Designing a minibinder against a Micromonospora DUF2399 protein

The surface covered by the binder is a largely nonpolar patch on a DUF2399 domain-containing protein from Micromonospora sp. KC723. A strand runs through the patch with its backbone available for pairing, flanked by helices, one of which also presents charged side chains. The binder is a 63-residue miniprotein. All structures and binding effects described here are computed, and none has been measured.

Target sequence: MKHALTLREIRRLAPLRLAPQTVHVCENPRVLEAAADVGAAAAIVCTMGNPTTVTLALLDAVMESPDVRLLYHGDFDWPGIAIADRIMRRYHAQPWQFMAADYRWAVAQATERGTPQQPLTGRASETPWDPALSSAMAETATAIHEEAVIGRLLDDLRRRR

Starting binder sequence: MSELVDPNGPFIVIVQDKSGRIEAFRANAEQVKRVIRLIEENGDFDPDNPADASGVVILLVRL

Computed backbone of the complex, before any changes:
């Protein structure tokens, strides 16, 4: 039996299933896996890299509900910043633990734990939602990927929220 | 596909395959993880066109 849905059917599902009206958006599927393991009650959309036409159509359908907020987290690297800027501009999404303080916390955690730090490479991008983030990333020159901060993201995804 | 579907599962999973077809089904937590792994391992992505692998969309919504 096929369980396929059309884009129209996806749009109808999103407004009826969103309580408490916050939708978390992530890039890395490891966040989805962890959320499923803990039985998270939050609604989560995973872009799995660059957002596709279907991903954007899903997010468009989600945002048709007037009470929905989008919270976005992505990689702290320049491609991740560019994706985040696109999503925030399109949907007026808010950063989900995606500010300079969150970046500095993640770098400090990697240092404290002795985790090898990945060099930040590529062309710098602005972070209009927090200009200090771009500055902190350029100054520290370390990339932090979502996998490194999953535990902190899960704290927000628990049912009590 | 029945191994990836739990009609009483608390989650709705929505995926797009390489042909652009969208599939949605109920699942439990273990099945969510298996779907993610199948997409990553079995070439539901086109590695020669990673931007078109953007046809993989996973929505986790607890019912």
């Amino acid at each position: 039996m096929k369980h396929a849905l059309t884009l129209r059917e996806i749009r109808r599902l999103a407004p009826l299933r969103l309580a408490p009206q916050t939708v978390h958006v992530c890039e890395n599927p490891r966040v989805l896996e962890a959320a499923a393991d803990v039985g998270a009650a939050a609604a989560i959309v995973c872009t799995m890299g660059n957002p596709t036409t279907v991903t954007l159509a899903l997010l468009d359908a989600v945002m048709e509900s007037p009470d929905v907020r989008l919270l976005y987290h992505g990689d702290f690297d320049w491609p991740g910043i560019a994706i985040a800027d696109r999503i925030m501009r399109r949907y007026h999404a808010q950063p989900w633990q995606f500010m300079a303080a969150d970046y500095r916390w993640a770098v400090a955690q990697a240092t404290e734990r002795g985790t090898p730090q990945q060099p930040l490479t590529g062309r710098a991008s602005e972070t209009p939602w927090d200009p200090a983030l771009s500055s902190a990333m350029a100054e520290t020159a370390t990339a932090i990927h979502e996998e490194a901060v999953i535990g902190r993201l899960l704290d927000d995804l628990r049912r009590r929220r | 596909m029945s191994e990836l579907v739990d009609p009483n599962g608390p989650f709705i999973v929505i995926v797009q395959d390489k042909s652009g077809r969208i599939e949605a089904f109920r699942a439990n937590a273990e099945q969510v993880k298996r779907v993610i792994r199948l997409i990553e391992e079995n070439g539901d992505f086109d590695p020669d066109n990673p931007a078109d692998a953007s046809g993989v969309v996973i929505l986790l919504v607890r019912l």

In the starting model, Ile58 and Leu60 of the binder's third strand form backbone hydrogen bonds with target Cys46 and Ile44, and both rest against target Leu32. The binder's helix lies across the target's charged helix, where binder Lys33, Arg37 and Glu40 form salt bridges with target Asp37, Glu33 and Arg30, respectively. Each candidate is made by editing the working design, meaning the best binder so far.

The first candidate, S54Y, leaves predicted binding about the same and is not kept. Binder Ser54, in the loop before the third strand, makes a backbone hydrogen bond to target Thr52, whereas the tyrosine finds no lasting partner. That bond therefore appears dispensable.

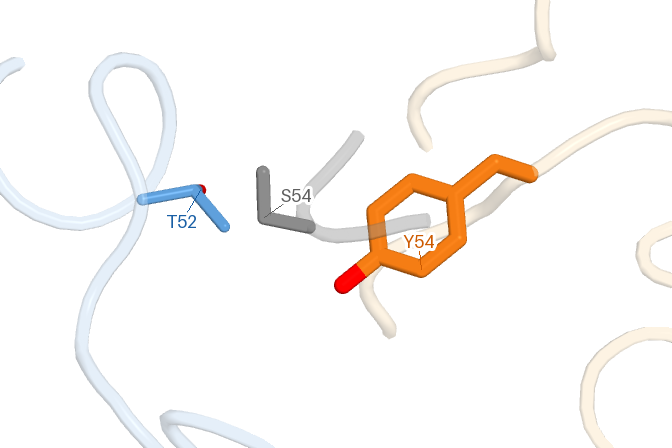
S54Y near target Thr52, with the old binder laid onto the new pose, the old side chain in gray, the new one in orange and the target residue in blue. Dashes in these pictures mark polar contacts in a single prediction; only those that persist from model to model count as bonds in the text.

E23S + I58K brings a large predicted loss. Binder Glu23, on the second strand, only grazes target Leu5, while binder Ile58 lies against target Leu32 within the strand pairing. After the edits, the binder cannot be placed reliably. Burying a charged lysine in nonpolar surroundings is the likelier cause, although neither edit is tested alone.

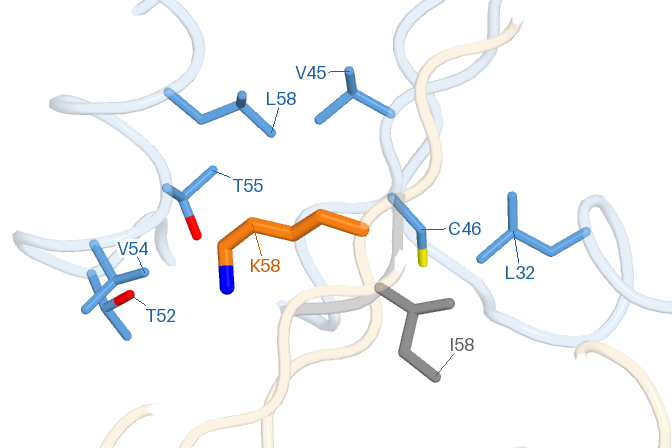
I58K among target Leu32, Val45, Cys46, Thr52, Val54, Thr55 and Leu58.

With S54Q + G55D, no real change in binding is expected, and the working design stands. The binder loop gives up its hydrogen bond and a faint contact with target Thr52, and neither new side chain engages the target. The binder shifts, bringing its Ile14 against target Leu58, which may offset what is lost.

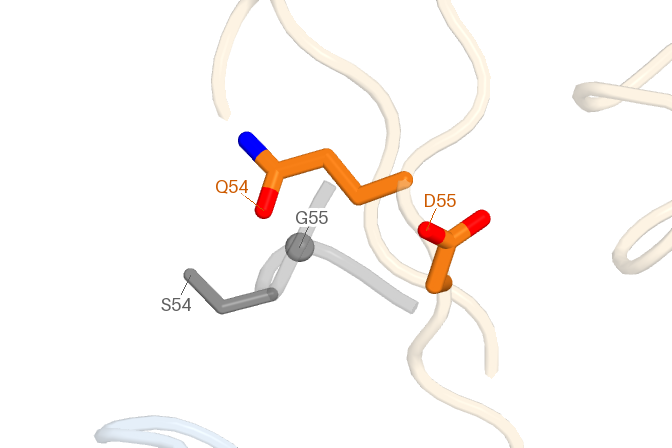
S54Q + G55D, with the old binder laid onto the new pose and no target residue near enough to draw.

F25L + E40F is predicted to diminish binding. Binder Phe25, on the second strand, has no consistent contact at this stage, but Glu40 in the binder's helix pairs with target Arg30. The edited binder has no dependable placement. Phenylalanine cannot replace the salt bridge, which could explain the result, though the smaller side chain at position 25 might also disturb the binder's fold.

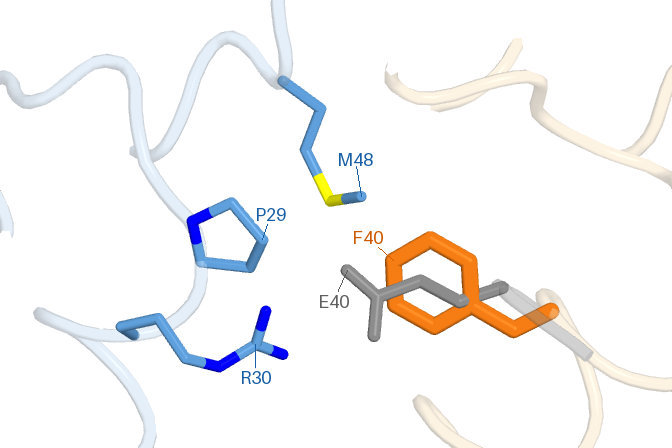
E40F laid onto the earlier design's pose, beside target Pro29, Arg30 and Met48.

V56A yields a predicted gain and enters the working design. In the binder loop, Val56 presses against target Met48, while alanine only brushes target Thr47 and Met48. The binder moves, and its Leu60 loses side-chain contact with target Ile44. These thinner contacts do not explain the gain; perhaps a smaller, unbranched residue lets the loop settle more comfortably.

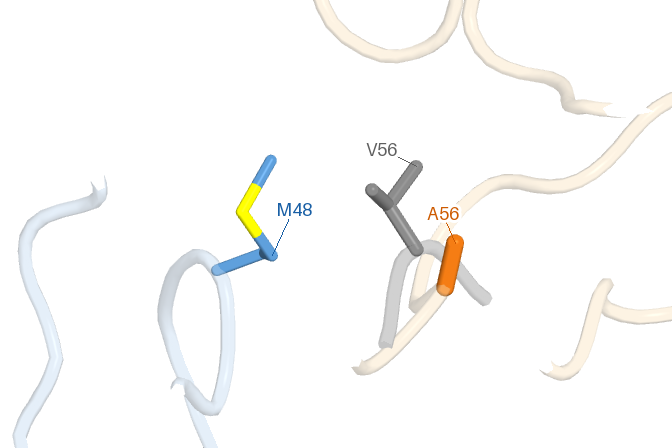
V56A next to target Met48.

The next candidate, V5W, is expected to hurt binding. Val5, in the binder's N-terminal loop, lightly touches target Met1, and tryptophan holds no contact despite its size. Binder Leu60 picks up target Ala35 elsewhere, so the contacts offer no clear reason for the loss.

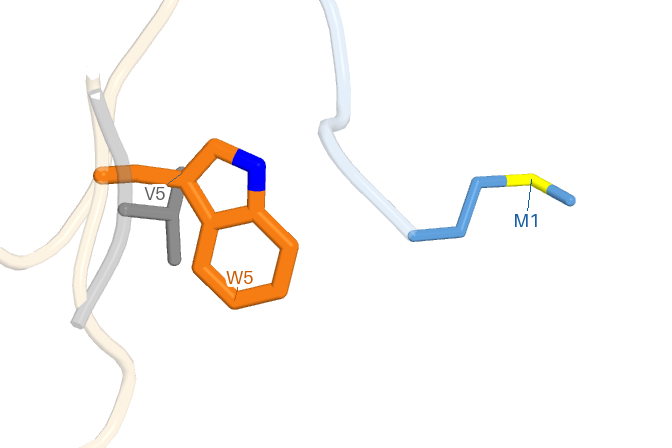
V5W beside target Met1.

R62P is predicted to destabilize the complex. Arg62, at the end of the binder's third strand, lies along target Gly39, Ala40 and Ala41, and in this candidate proline lets go of that loop. The pose changes: binder Ile14 reaches target Ile10 and Leu58, and binder Ile22 reaches target Val54, but binder Val32 and Leu60 part from target Ala36 and Leu32, respectively. The new contacts apparently fail to make up for the old ones.

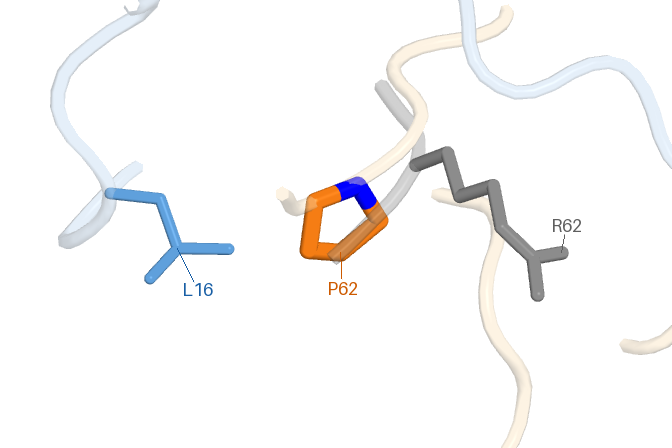
R62P with target Leu16, the old binder laid onto the new pose.

A predicted loss also follows from Q16E. On the binder's first strand, glutamine and glutamate both sit against target Val54, while elsewhere binder Arg62 loses touch with target Ala40. Because the two side chains are nearly identical in shape, the probable cost is placing a negative charge against a nonpolar surface, partly shielded from water.

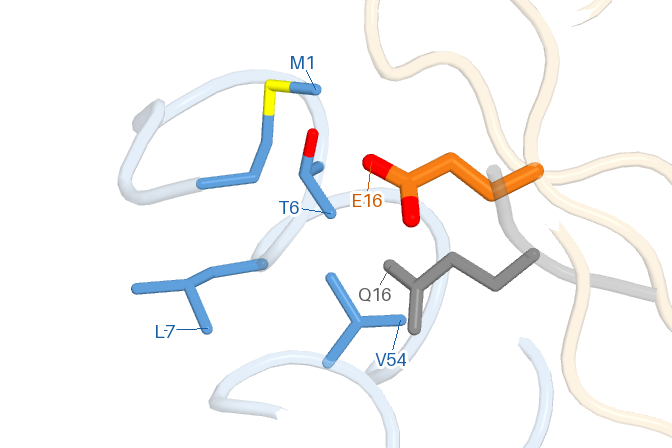
Q16E with target Met1, Thr6, Leu7 and Val54.

I39Y is predicted to diminish binding sharply. Ile39 in the binder's helix makes a hydrophobic contact with target Met48 that tyrosine does not maintain. New contacts from binder Ile14 and Ile22 to target Leu58 and Val54 do not rescue the candidate. The site plausibly suits a compact aliphatic group better than a long ring with a polar tip.

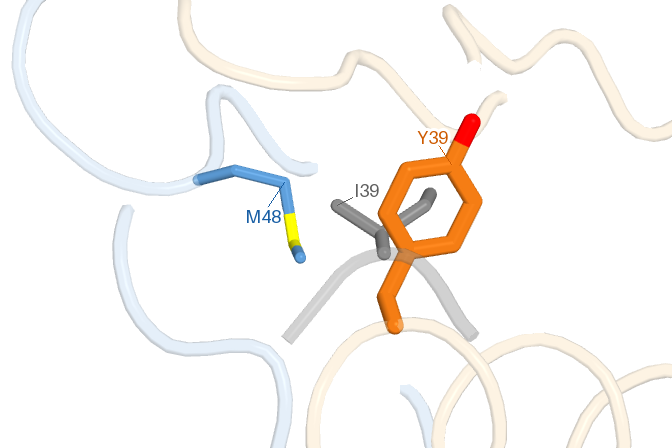
I39Y beside target Met48.

V57P is predicted to boost binding and is carried forward alongside V56A. Proline keeps this binder loop position against target Val54, Thr55 and Leu58, and adds target Thr47. Binder Gly55 gains a backbone hydrogen bond with target Met48, binder Arg62 gains one to target Arg160, and binder Phe11 meets target Gly39, although contacts with target Pro29 and Ala40 lapse. Proline restricts the backbone, so it may hold the loop in a shape that extends the neighboring strand pairing.

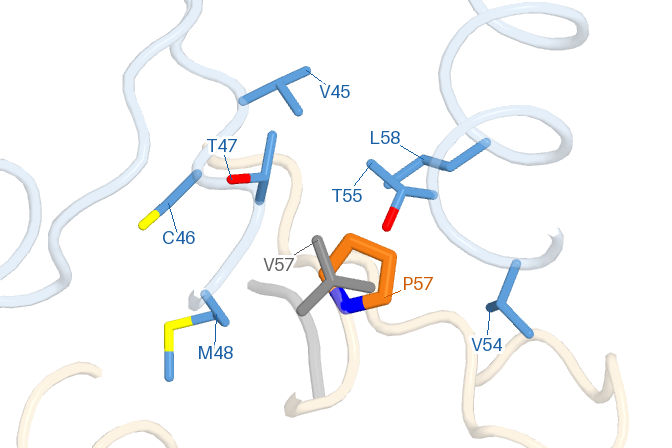
V57P among target Val45, Cys46, Thr47, Met48, Val54, Thr55 and Leu58.

L38Q makes little difference to predicted binding and is not retained. Neither leucine nor glutamine at this position of the binder's helix engages the target, which fits the tolerance. Elsewhere, binder Leu59 gains target Leu18 while binder Pro57 loses target Val54.

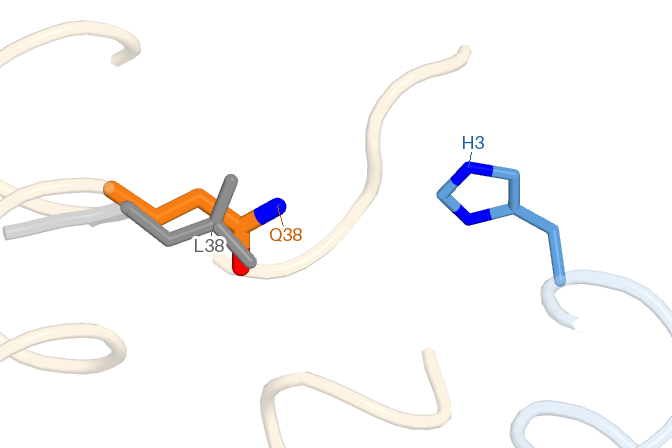
L38Q near target His3.

L38I + E40N is expected to hurt binding badly. Binder position 38 remains out of contact, but Asn40 merely skims target Pro29 and Met48, where glutamate forms a salt bridge with target Arg30. The recently gained contacts of binder Phe11 and Arg62 also disappear. Since position 38 tolerates glutamine, the missing charge is the stronger suspect, though an effect of isoleucine cannot be excluded.

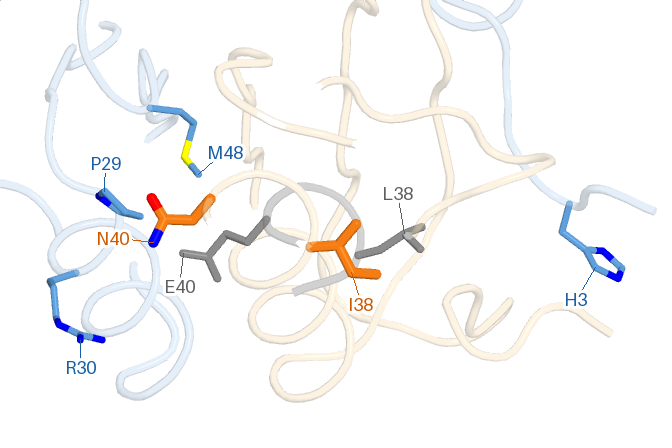
L38I + E40N with target His3, Pro29, Arg30 and Met48.

I22R + R62P is predicted to stabilize the complex, and both edits join the working design. On the binder's second strand, Arg22 leans on target Leu16, whereas Ile22 has no persistent partner. Binder Pro62 gives up arginine's hydrogen bonds to target Gly39 and Arg160 and instead nestles against target Ala41, Ala42 and Ala43, a reasonable match for its nonpolar ring. The pose shifts, bringing binder Leu59 onto target Leu58. Because R62P alone is a predicted loss in an earlier design, the gain may come from Arg22, from the pair together, or from how they combine with binder Pro57.

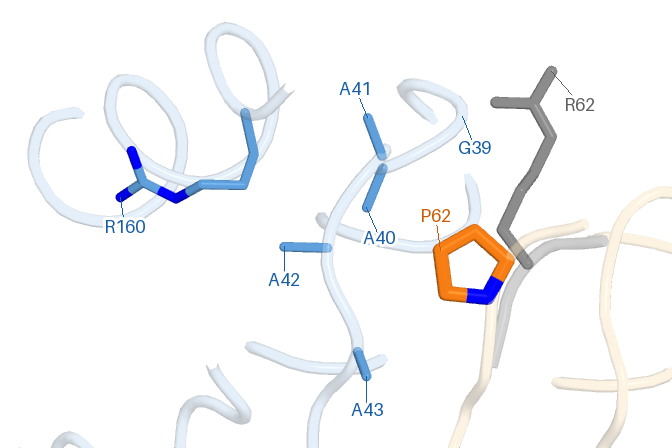
R62P beside target Gly39 through Ala43 and Arg160.

Predicted binding is essentially unmoved by E3Q + I14V, so neither edit is kept. Binder loop position 3 stays clear of the target. On the first strand, the shorter Val14 retains target Leu16 but loses target Leu13, whose backbone now hydrogen bonds with binder Arg22. These changes may roughly cancel.

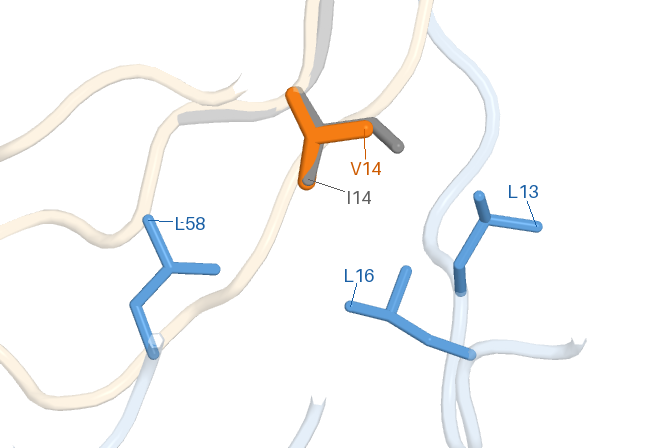
I14V with target Leu13, Leu16 and Leu58.

A large predicted loss comes with E40A + L60Y. Alanine removes the binder's salt bridge to target Arg30. Binder Tyr60 preserves the strand pairing and the contact with target Leu32, while adding packing against target Ala36 and Ile44 and a hydrogen bond to the backbone of target Ala40. Yet the binder shifts, separating its Ser54 from target Asn50 and its Leu59 from target Leu58. The missing charge, the bulkier ring or both could be responsible.

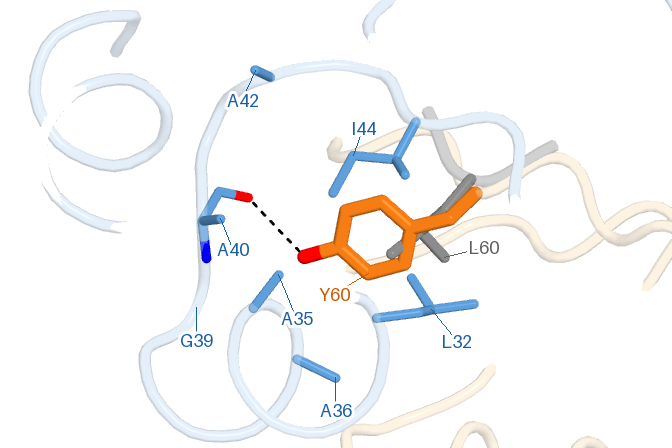
L60Y among target Leu32, Ala35, Ala36, Gly39, Ala40, Ala42 and Ile44.

R21Y is predicted to be roughly neutral and is set aside. Arg21, on the binder's second strand, lies against the like-charged target Arg12; tyrosine keeps the contact without the repulsion. Binder Asp17 and Asp46 also gain salt bridges to target Arg8. Why these bring no benefit is unclear, although charge interactions exposed to water are often weak.

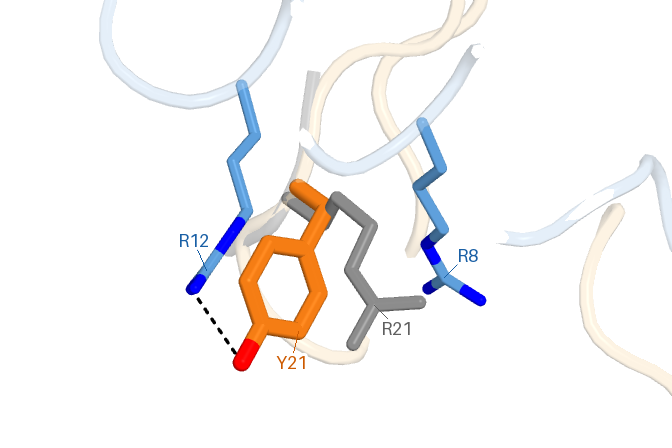
R21Y near target Arg8 and Arg12.

Reversing the charge with R21D likewise leaves expected binding about level, and the working design is unchanged. Aspartate could in principle pair with target Arg12, but it settles on no target residue. With positive, aromatic and negative side chains faring alike, binder position 21 seems to contribute little.

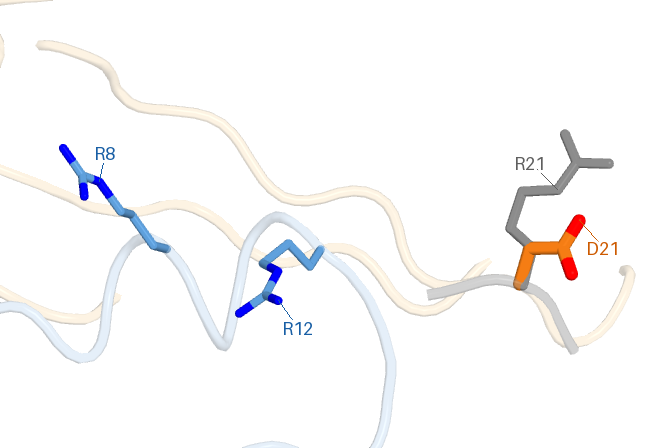
R21D near target Arg8 and Arg12.

L59H is predicted to destabilize the complex severely. Leu59, in the binder's third strand, fits against target Val45 and Leu58, and with histidine there no trustworthy pose emerges. A polar ring is probably a poor substitute for leucine between these hydrophobic side chains.

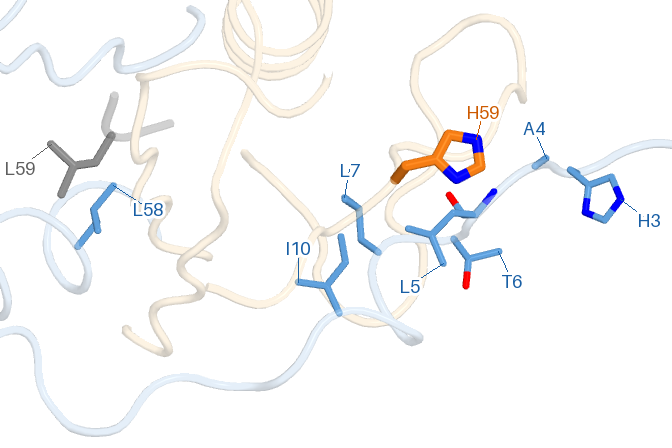
L59H laid onto the earlier design's pose, with target His3 through Leu7, Ile10 and Leu58.

The best design overall carries I22R + V56A + V57P + R62P. It represents a large predicted gain over the starting binder, and its interface is modelled with confidence.

Final binder sequence: MSELVDPNGPFIVIVQDKSGRREAFRANAEQVKRVIRLIEENGDFDPDNPADASGAPILLVPL

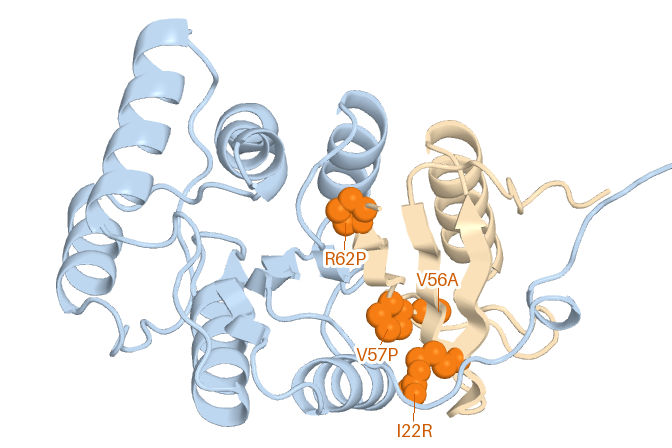
The whole final complex, with the target in pale blue, the binder in pale orange and side chains that differ from the start as orange spheres.

For this target, the predictions favor a binder strand that pairs with target Ile44 and Cys46 and carries aliphatic side chains, here Ile58, Leu59 and Leu60, to cover target Leu32, Val45 and Leu58. In the preceding binder loop they favor a small residue at 56 and proline at 57. On the binder's helix they favor isoleucine at 39 against target Met48 and glutamate at 40 opposite target Arg30; every candidate lacking that glutamate is a predicted loss, although each carries another edit. Binder Arg22 and Pro62 are supported only as a pair, while binder positions 21, 38, 54 and 55 appear permissive.

The predictions argue against charged or polar side chains at binder positions 58 and 59, a negative charge at 16, and large aromatic rings at 5, 39 and possibly 60. Extra contacts alone do not reliably improve predicted binding. The favored binder keeps its backbone pairing, a close nonpolar fit around it, and an acidic partner for target Arg30.